How does a binder grip a helical surface where acidic side chains, small polar groups and scattered patches of hydrocarbon lie side by side? Covering nonpolar surface releases water, but a buried charge or hydroxyl needs a partner to replace the water it loses. A nanobody faces this problem at the site studied here, on a phasin protein from Bauldia litoralis.

Target sequence: MKDFDDFVADVLEGVKALAVGALKDYTQQLTTDAGSFLESTQEKVERWGNALAEGQLTAQEFSFLMKSQKDLAILASLAAAGITAARLKRLRDDLMELIIGRAIGFFAPGG

Starting nanobody: EVQLVESGGGVVQPGGSLRLSCVASRIVIRILKMAWYRQTPGNQRDWLATITRSSKTEYADSVKGRFTVSRDNAKNTVYLQMNSLRPEDTALYYCRDEILDYWGQGTLVTVSS

In silico complex, binder last:
Amino acid sequence: MKDFDDFVADVLEGVKALAVGALKDYTQQLTTDAGSFLESTQEKVERWGNALAEGQLTAQEFSFLMKSQKDLAILASLAAAGITAARLKRLRDDLMELIIGRAIGFFAPGG
Amino acid sequence: EVQLVESGGGVVQPGGSLRLSCVASRIVIRILKMAWYRQTPGNQRDWLATITRSSKTEYADSVKGRFTVSRDNAKNTVYLQMNSLRPEDTALYYCRDEILDYWGQGTLVTVSS
Repeated sequence: MKDFDDFVADVLEGVKALAVGALKDYTQQLTTDAGSFLESTQEKVERWGNALAEGQLTAQEFSFLMKSQKDLAILASLAAAGITAARLKRLRDDLMELIIGRAIGFFAPGG
Repeated sequence: EVQLVESGGGVVQPGGSLRLSCVASRIVIRILKMAWYRQTPGNQRDWLATITRSSKTEYADSVKGRFTVSRDNAKNTVYLQMNSLRPEDTALYYCRDEILDYWGQGTLVTVSS
């Protein structure tokens, strides 16, 4: 059985890789926003992750479903810290790709 | 800057109890896995207990049944309730963020008759 707490921890470990260069000082905000997204979407991510693990979704279908989640568009902690709208858009896309990649590896590791 | 500040240490007799607190600032612990460690002079820090974001807990055999870790996300605080204290529990106690690897400064617990 896959533990969602472990998945969240795995994603947050990966967030360190996004917080490089000019973004290093925002690691805490990025971590908070990523965790908040995962909490708000937990039921969906677990349901779709289990479907992926059971072969009922392809990785492409899983990715499509995840990208349709608009809640990640709200990076409240980063926005409050003064990150520009253009950078927020870019970070949102990068964070979504990170989450999807980690989820595929976590829920369906045979691939 | 991120800070984890432990408090609640002190001197207590064997068999006594203490409750340690770890208050976090400039980091939100709600989504983090948090842990308690302790250290005696000349030794490595020993893991004692872990609490996940959903409050699932795990304990080292040496403290299982005597120590309880808990969290209060509204206060951004983690606790360690220590019961049935023994002289070998004398140590500097540390709080740690297991995800981003921040450590507190420690709080001293002395168990002596």

All structures and outcomes here are computed rather than measured, with effects on binding inferred from how the modelled interfaces score. Residues are numbered sequentially along each chain, without an antibody numbering scheme. Mutations are always in the nanobody, and each mutant is compared with the baseline, the best design up to that point.

## Mutant 1

What happens when p.Thr52Ser and p.Arg53Tyr are combined in CDR2?

Predicted binding is weaker. Ser52 keeps threonine's contacts with target Asp5, and Tyr53 still packs on target Phe4 and Val8 and hydrogen-bonds to Gln42. However, arginine's salt bridges to target Asp5 and Glu39 disappear, as does binder Leu100's packing on target Lys16. The lost charge is a plausible cause, though neither mutation is isolated.

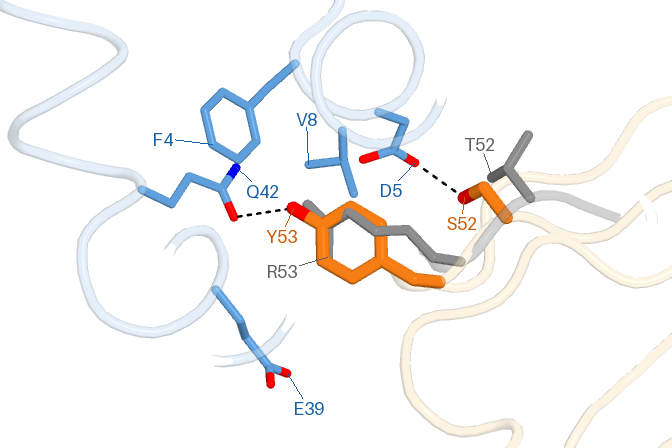
Mutations p.Thr52Ser and p.Arg53Tyr beside target Phe4, Asp5, Val8, Glu39 and Gln42, with old side chains gray, new ones orange and target residues blue. Here and below, any dashes link polar atoms that lie close in one sampled model; a bond that most other predictions lack is treated as absent in the text.

## Mutant 2

How does p.Arg53Phe fare alongside p.Leu100Ile in CDR3?

The calculation strongly disfavors the pair and finds no reliable binding mode. Phenylalanine cannot supply arginine's salt bridges or hydrogen bond, while isoleucine moves the branch point of a side chain that rested on target Lys16. Either could contribute.

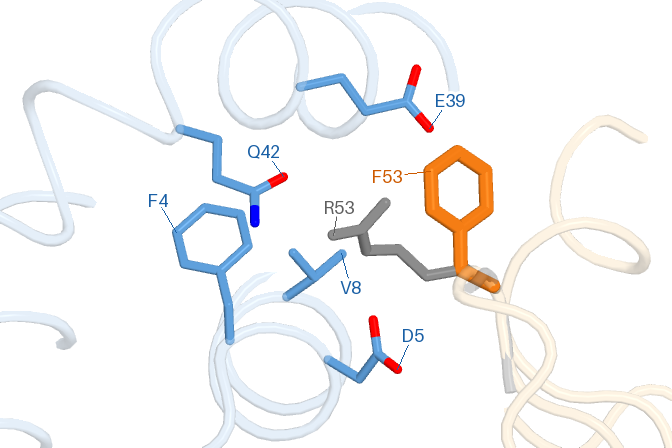
Mutation p.Arg53Phe, overlaid on the baseline pose, near target Phe4, Asp5, Val8, Glu39 and Gln42.

## Mutant 3

What follows from the charge reversals p.Arg53Glu and p.Glu98Lys?

They are expected to reduce affinity sharply, and the docking becomes uncertain. Binder Glu98 only grazed target Glu13, whereas Arg53 paired with target Asp5 and Glu39. A carboxylate facing those two acids would probably be repelled, although the lysine's share is unknown.

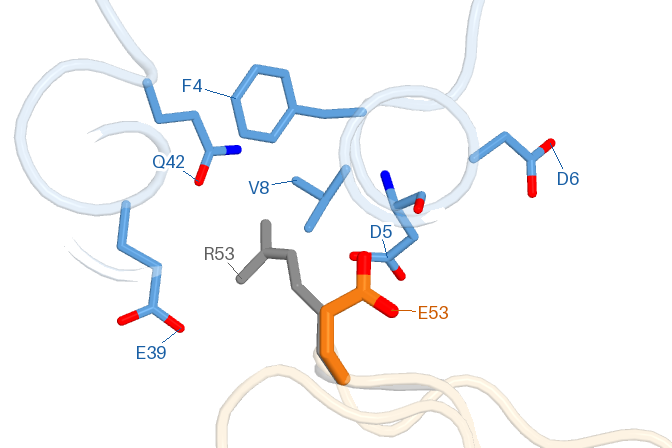
Mutation p.Arg53Glu, overlaid on the baseline pose, near target Asp5, Asp6, Glu39 and Gln42.

## Mutant 4

What does p.Arg26Ile do in CDR1?

The mutant is inferior by the score, and its position on the target is unresolved. Binder Arg26 merely brushed target Gln28, so the contacts do not explain the result.

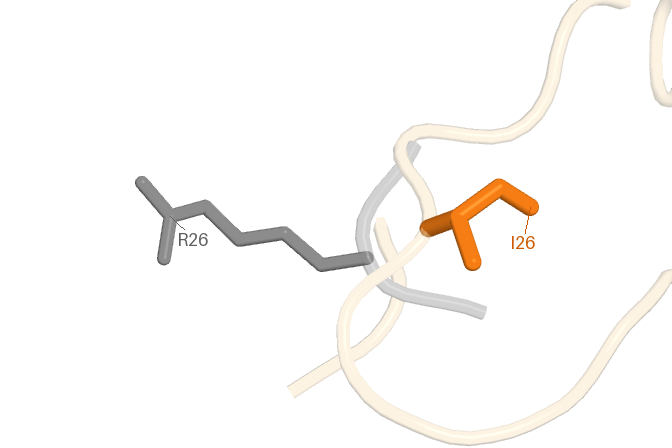
Mutation p.Arg26Ile, overlaid on the baseline pose, with no target residue close enough to draw.

## Mutant 5

How do p.Val28Ile in CDR1 and p.Ile99Thr in CDR3 affect the complex?

Together they are predicted to be very damaging, leaving no dependable pose. Binder Val28 scarcely reached target Thr32, but Ile99 packed on target Ala9 and Leu12 and made a backbone hydrogen bond to Lys16. Smaller, more polar threonine may cover that nonpolar patch poorly.

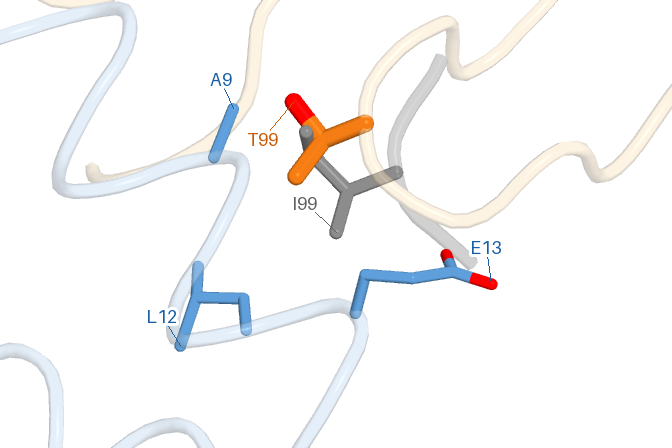
Mutation p.Ile99Thr beside target Ala9, Leu12 and Glu13.

## Mutant 6

What is the effect of p.Val28Asn with p.Arg53His?

Predicted binding is much weaker, and the model cannot place the nanobody with confidence. Asparagine replaces a valine that had little contact to lose. Histidine, shorter than arginine and mostly neutral, is the likelier culprit because it would struggle to bridge target Asp5 and Glu39.

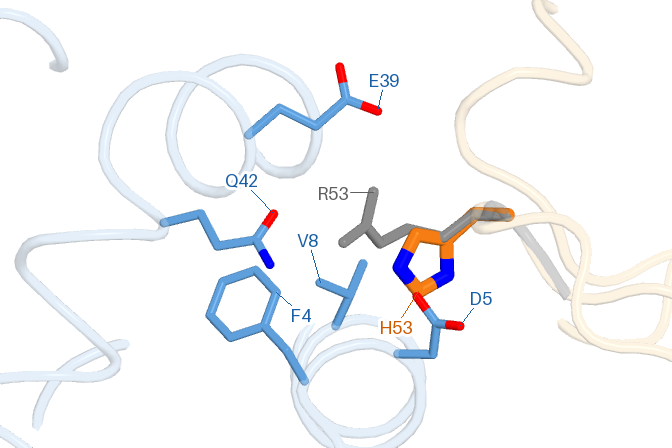
Mutation p.Arg53His, overlaid on the baseline pose, near target Phe4, Asp5, Val8, Glu39 and Gln42.

## Mutant 7

Where does pairing p.Ser54Pro in CDR2 with p.Leu100Tyr lead?

This mutant is far inferior by the score and has no settled pose. Binder Ser54 hydrogen-bonded to target Asp5, and proline has neither a hydroxyl nor a backbone NH to donate. Tyrosine also adds a bulky ring where leucine met target Lys16. The two effects cannot be separated.

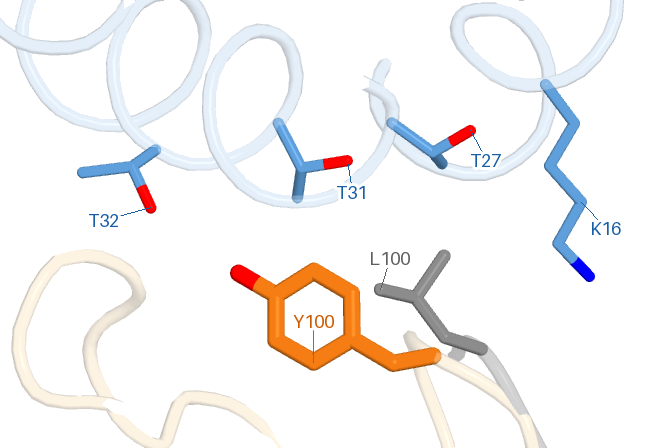
Mutation p.Leu100Tyr, overlaid on the baseline pose, near target Lys16, Thr27, Thr31 and Thr32.

## Mutant 8

How does CDR3 respond to p.Ile99Pro and p.Tyr102Glu?

The combination is disfavored by the calculation, with no trustworthy complex to inspect. Proline may disturb the packing on target Ala9 and Leu12 or the backbone geometry facing Lys16. Glutamate removes the tyrosine that hydrogen-bonded to target Gln28.

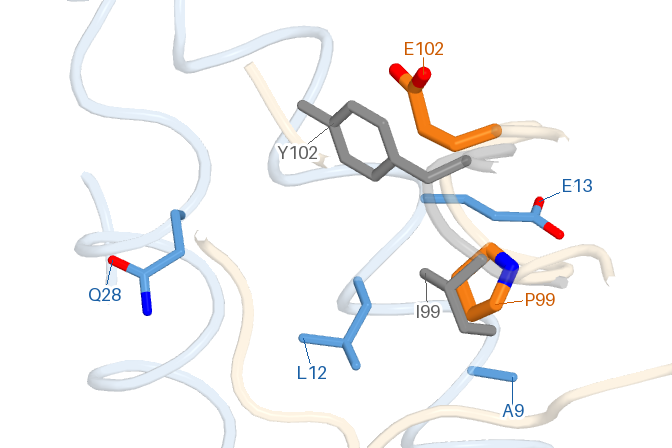
Mutations p.Ile99Pro and p.Tyr102Glu beside target Ala9, Leu12, Glu13 and Gln28.

## Mutant 9

What comes of p.Leu32Tyr in CDR1 together with p.Asp101Ser in CDR3?

The pair is expected to enhance affinity and becomes the baseline. Binder Leu32 hardly reached target Leu12 and Thr31. Tyr32 packs on both and hydrogen-bonds to target Thr31, Thr32 and the Gln28 backbone, so a ring with a polar tip seems to suit this mixed surface.

Ser101 gives up aspartate's salt bridge to target Lys16 and makes no lasting contact. Elsewhere, binder Arg26 gains a backbone hydrogen bond to target Gln28, and binder Ile31 stops packing on target Thr31.

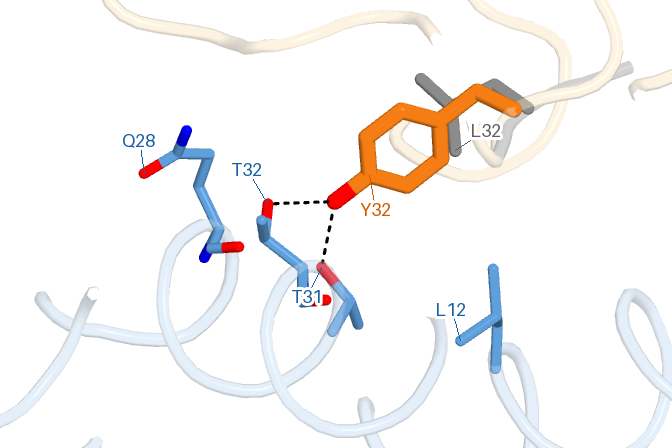
Mutation p.Leu32Tyr beside target Leu12, Gln28, Thr31 and Thr32.

## Mutant 10

What does p.Leu100Met do on its own?

Predicted binding is stronger, and methionine is carried forward. Leucine packed only on target Lys16, while Met100 also reaches target Thr27 and Gln28. Its long, flexible chain probably settles against the hydrocarbon portions of these polar residues.

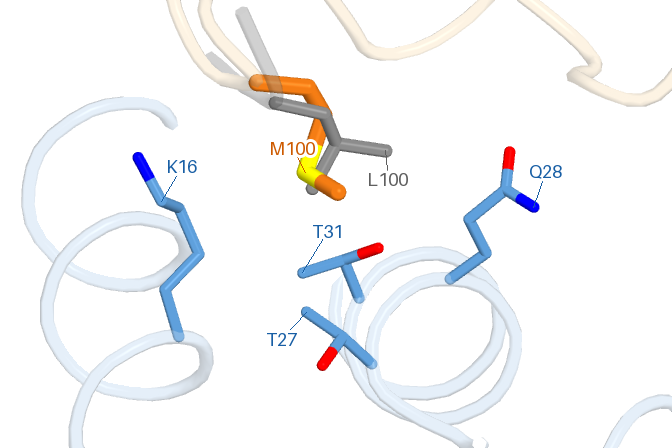
Mutation p.Leu100Met beside target Lys16, Thr27, Gln28 and Thr31.

## Mutant 11

What happens if p.Tyr32Leu restores the original residue?

The reversion is predicted to be highly damaging. Tyrosine's packing on target Leu12 and Thr31 and its hydrogen bond to Thr31 give way to a glancing contact. Binder Val2 and Tyr102 regain target Gln28, and binder Ile31 regains target Thr31, but Arg26 loses its backbone bond. Because Ser101 and Met100 remain, this mutant isolates the value of Tyr32.

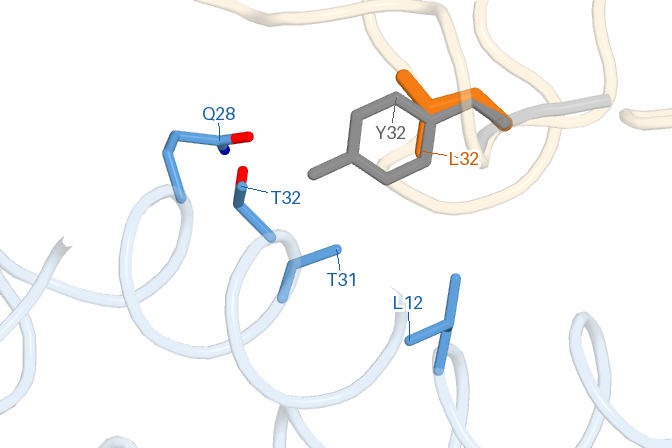
Mutation p.Tyr32Leu beside target Leu12, Gln28, Thr31 and Thr32.

## Mutant 12

How does p.Arg53Thr fare as a single mutation?

It is heavily disfavored by the calculation, and no convincing pose emerges. Arginine packed on target Asp5 and Val8, formed salt bridges with Asp5 and Glu39, and hydrogen-bonded to Gln42. Threonine presumably lacks both the reach and the charge for that role.

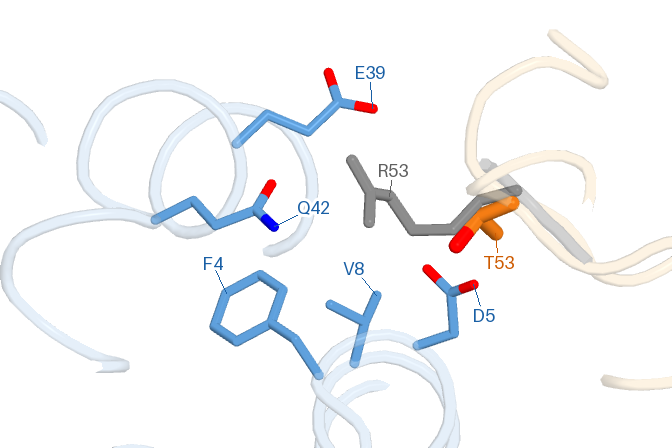
Mutation p.Arg53Thr, overlaid on the baseline pose, near target Phe4, Asp5, Val8, Glu39 and Gln42.

## Mutant 13

What results from p.Ile31Ser in CDR1 combined with p.Ile99Asp?

A large drop in affinity is expected, and the binding mode is uncertain. Binder Ile31 packed on target Leu12, Thr32 and Gly35, and Ile99 on target Ala9 and Leu12. Both replacements probably sacrifice nonpolar cover, and aspartate also brings a negative charge near target Glu13.

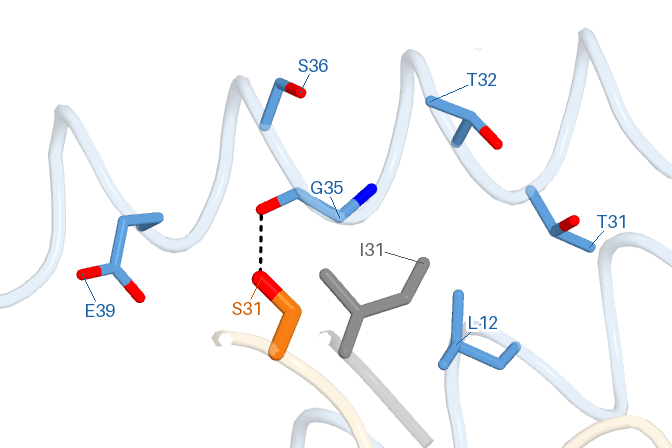
Mutation p.Ile31Ser beside target Leu12, Thr31, Thr32, Gly35, Ser36 and Glu39.

## Mutant 14

How does CDR1 respond to p.Val28Pro and p.Ile31Leu?

The mutant is superior by the score, so both mutations join the baseline. Pro28 packs on target Thr32, where valine had no stable contact, and may stiffen the loop. Leu31 keeps target Thr32 and Gly35 while trading Leu12 for Ser36 and Glu39.

Binder Tyr32 gains hydrogen bonds to the side chain and backbone of target Thr32, and Met100 adds packing on target Thr31. Binder Arg26 loses its backbone bond, and Arg53 its salt bridge to target Glu39. A closer fit along the helix may outweigh those losses, but neither mutation can be credited alone.

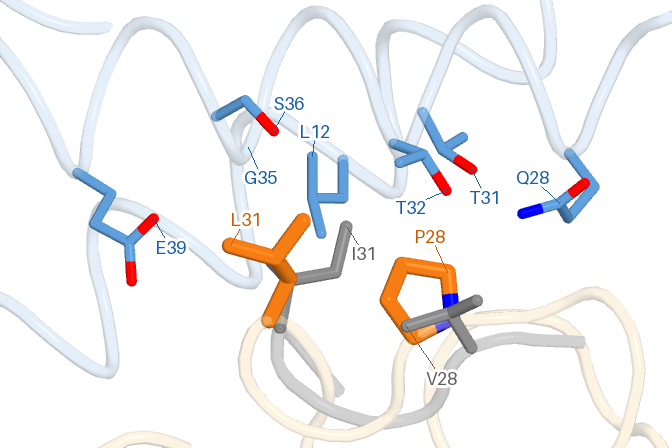
Mutations p.Val28Pro and p.Ile31Leu beside target Leu12, Thr32, Gly35, Ser36 and Glu39.

## Mutant 15

What is the effect of p.Met100Phe?

Predicted binding is far weaker, although phenylalanine packs on the same target residues: Lys16, Thr27, Gln28 and Thr31. Binder Leu31 loses target Ser36, which binder Arg30 now hydrogen-bonds, and Tyr32 loses its bond to the target Thr32 backbone. The rigid ring may displace CDR1, but the contacts hardly account for so large a loss.

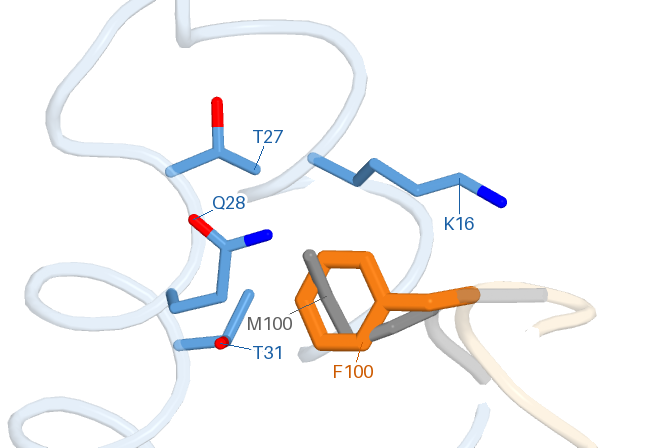
Mutation p.Met100Phe beside target Lys16, Thr27, Gln28 and Thr31.

## Mutant 16

What does p.Arg30Glu do in CDR1?

This reversal is expected to reduce affinity. Binder Arg30 formed a salt bridge with target Glu39, whereas glutamate holds no persistent contact. Replacing an attractive pair with like charges is the probable reason.

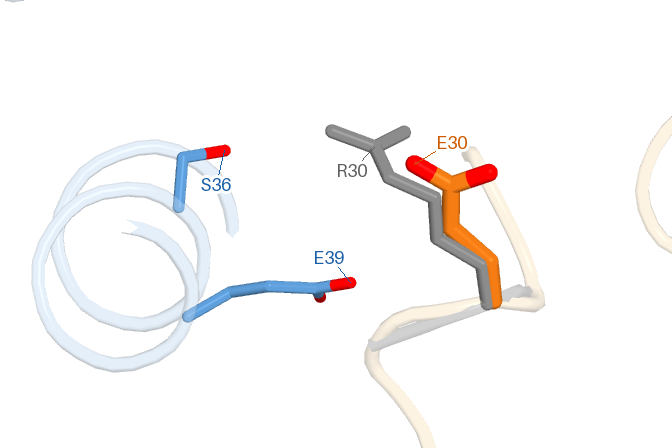
Mutation p.Arg30Glu beside target Ser36 and Glu39.

## Mutant 17

How does p.Arg53Trp compare with the baseline?

It is markedly inferior by the score. Tryptophan packs broadly, on target Phe4, Asp5, Val8 and Glu39, and binder Arg26 recovers its backbone bond to target Gln28. Yet arginine's salt bridge to target Asp5 and hydrogen bond to Gln42 are gone. Extra packing apparently cannot replace charge pairing in this acidic region.

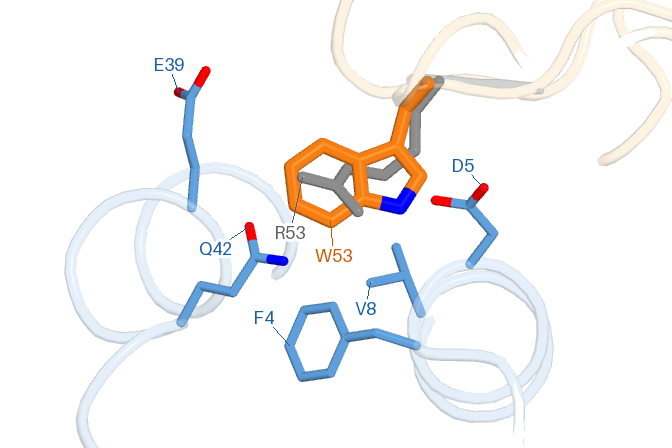
Mutation p.Arg53Trp beside target Phe4, Asp5, Val8, Glu39 and Gln42.

## Mutant 18

What follows from p.Pro28Glu with p.Met100Gln?

The calculation strongly disfavors them. Glu28 only skims target Thr32. Gln100 exchanges methionine's packing for a hydrogen bond to target Gln28 and a backbone bond to target Lys16. Binder Leu31 and Tyr32 also lose contacts, while Arg30 gains target Ser36 and Ile99 gains target Glu13. The new polar bonds seem not to repay the lost packing, though the blame cannot be divided.

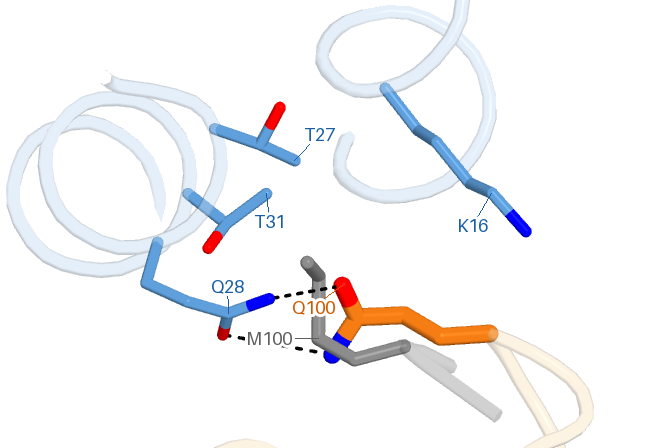
Mutation p.Met100Gln beside target Lys16, Thr27, Gln28 and Thr31.

## Mutant 19

How do p.Pro28Ile and p.Arg53Tyr fare together?

They are predicted to be severely damaging, and the nanobody finds no secure placement. Isoleucine removes the proline that rested on target Thr32, and tyrosine cannot form arginine's salt bridge to target Asp5. The result agrees with the other replacements of Arg53, although both mutations may contribute.

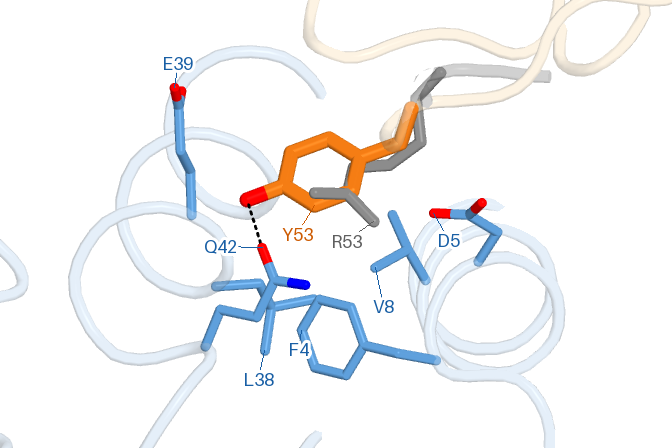
Mutation p.Arg53Tyr beside target Phe4, Asp5, Val8, Leu38, Glu39 and Gln42.

## The best design

Mutant 14 is the best overall, carrying p.Val28Pro, p.Ile31Leu, p.Leu32Tyr, p.Leu100Met and p.Asp101Ser. Its predicted binding is far stronger than that of the starting nanobody, and its interface is modelled with confidence.

Its sequence: EVQLVESGGGVVQPGGSLRLSCVASRIPIRLYKMAWYRQTPGNQRDWLATITRSSKTEYADSVKGRFTVSRDNAKNTVYLQMNSLRPEDTALYYCRDEIMSYWGQGTLVTVSS

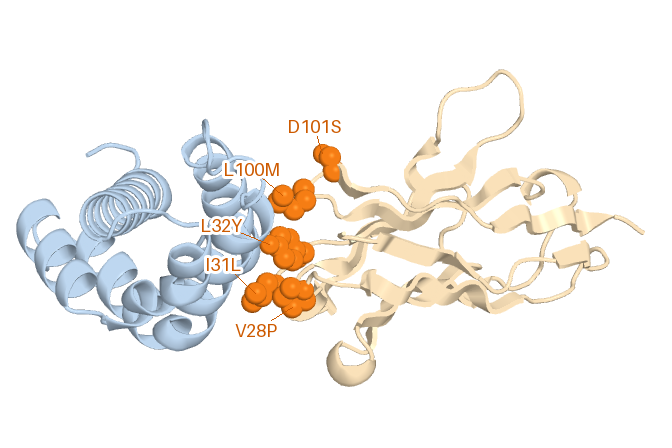
The whole final complex, with the target pale blue, the nanobody pale orange and side chains that differ from the start shown as orange spheres.

At the target's acidic region, the predictions favor positive charge and hydrogen-bond donors. Binder Arg53 pairs with target Asp5 and reaches Gln42, while binder Arg30 pairs with target Glu39. Binder Thr52 and Ser54 also hydrogen-bond to target Asp5, and binder Lys56 pairs with target Asp3, though none of these three is tested alone.

Across the rest of the site, they favor well-fitted packing. The clearest preferences are binder Tyr32, with a ring for target Leu12 and Thr31 and a hydroxyl for the threonines, and flexible, nonpolar Met100 against target Lys16, Thr27, Gln28 and Thr31. Paired mutations give less direct support to binder Pro28 and Leu31 along the helix around target Thr32, and to Ile99 over target Ala9 and Leu12.

The predictions argue against replacing Arg53, even with a large aromatic residue, and against an acid at binder position 30, a rigid ring at 100 or a return to leucine at 32. More tentatively, they discourage polar side chains at binder positions 31, 99 and 100, and proline at 54 or 99.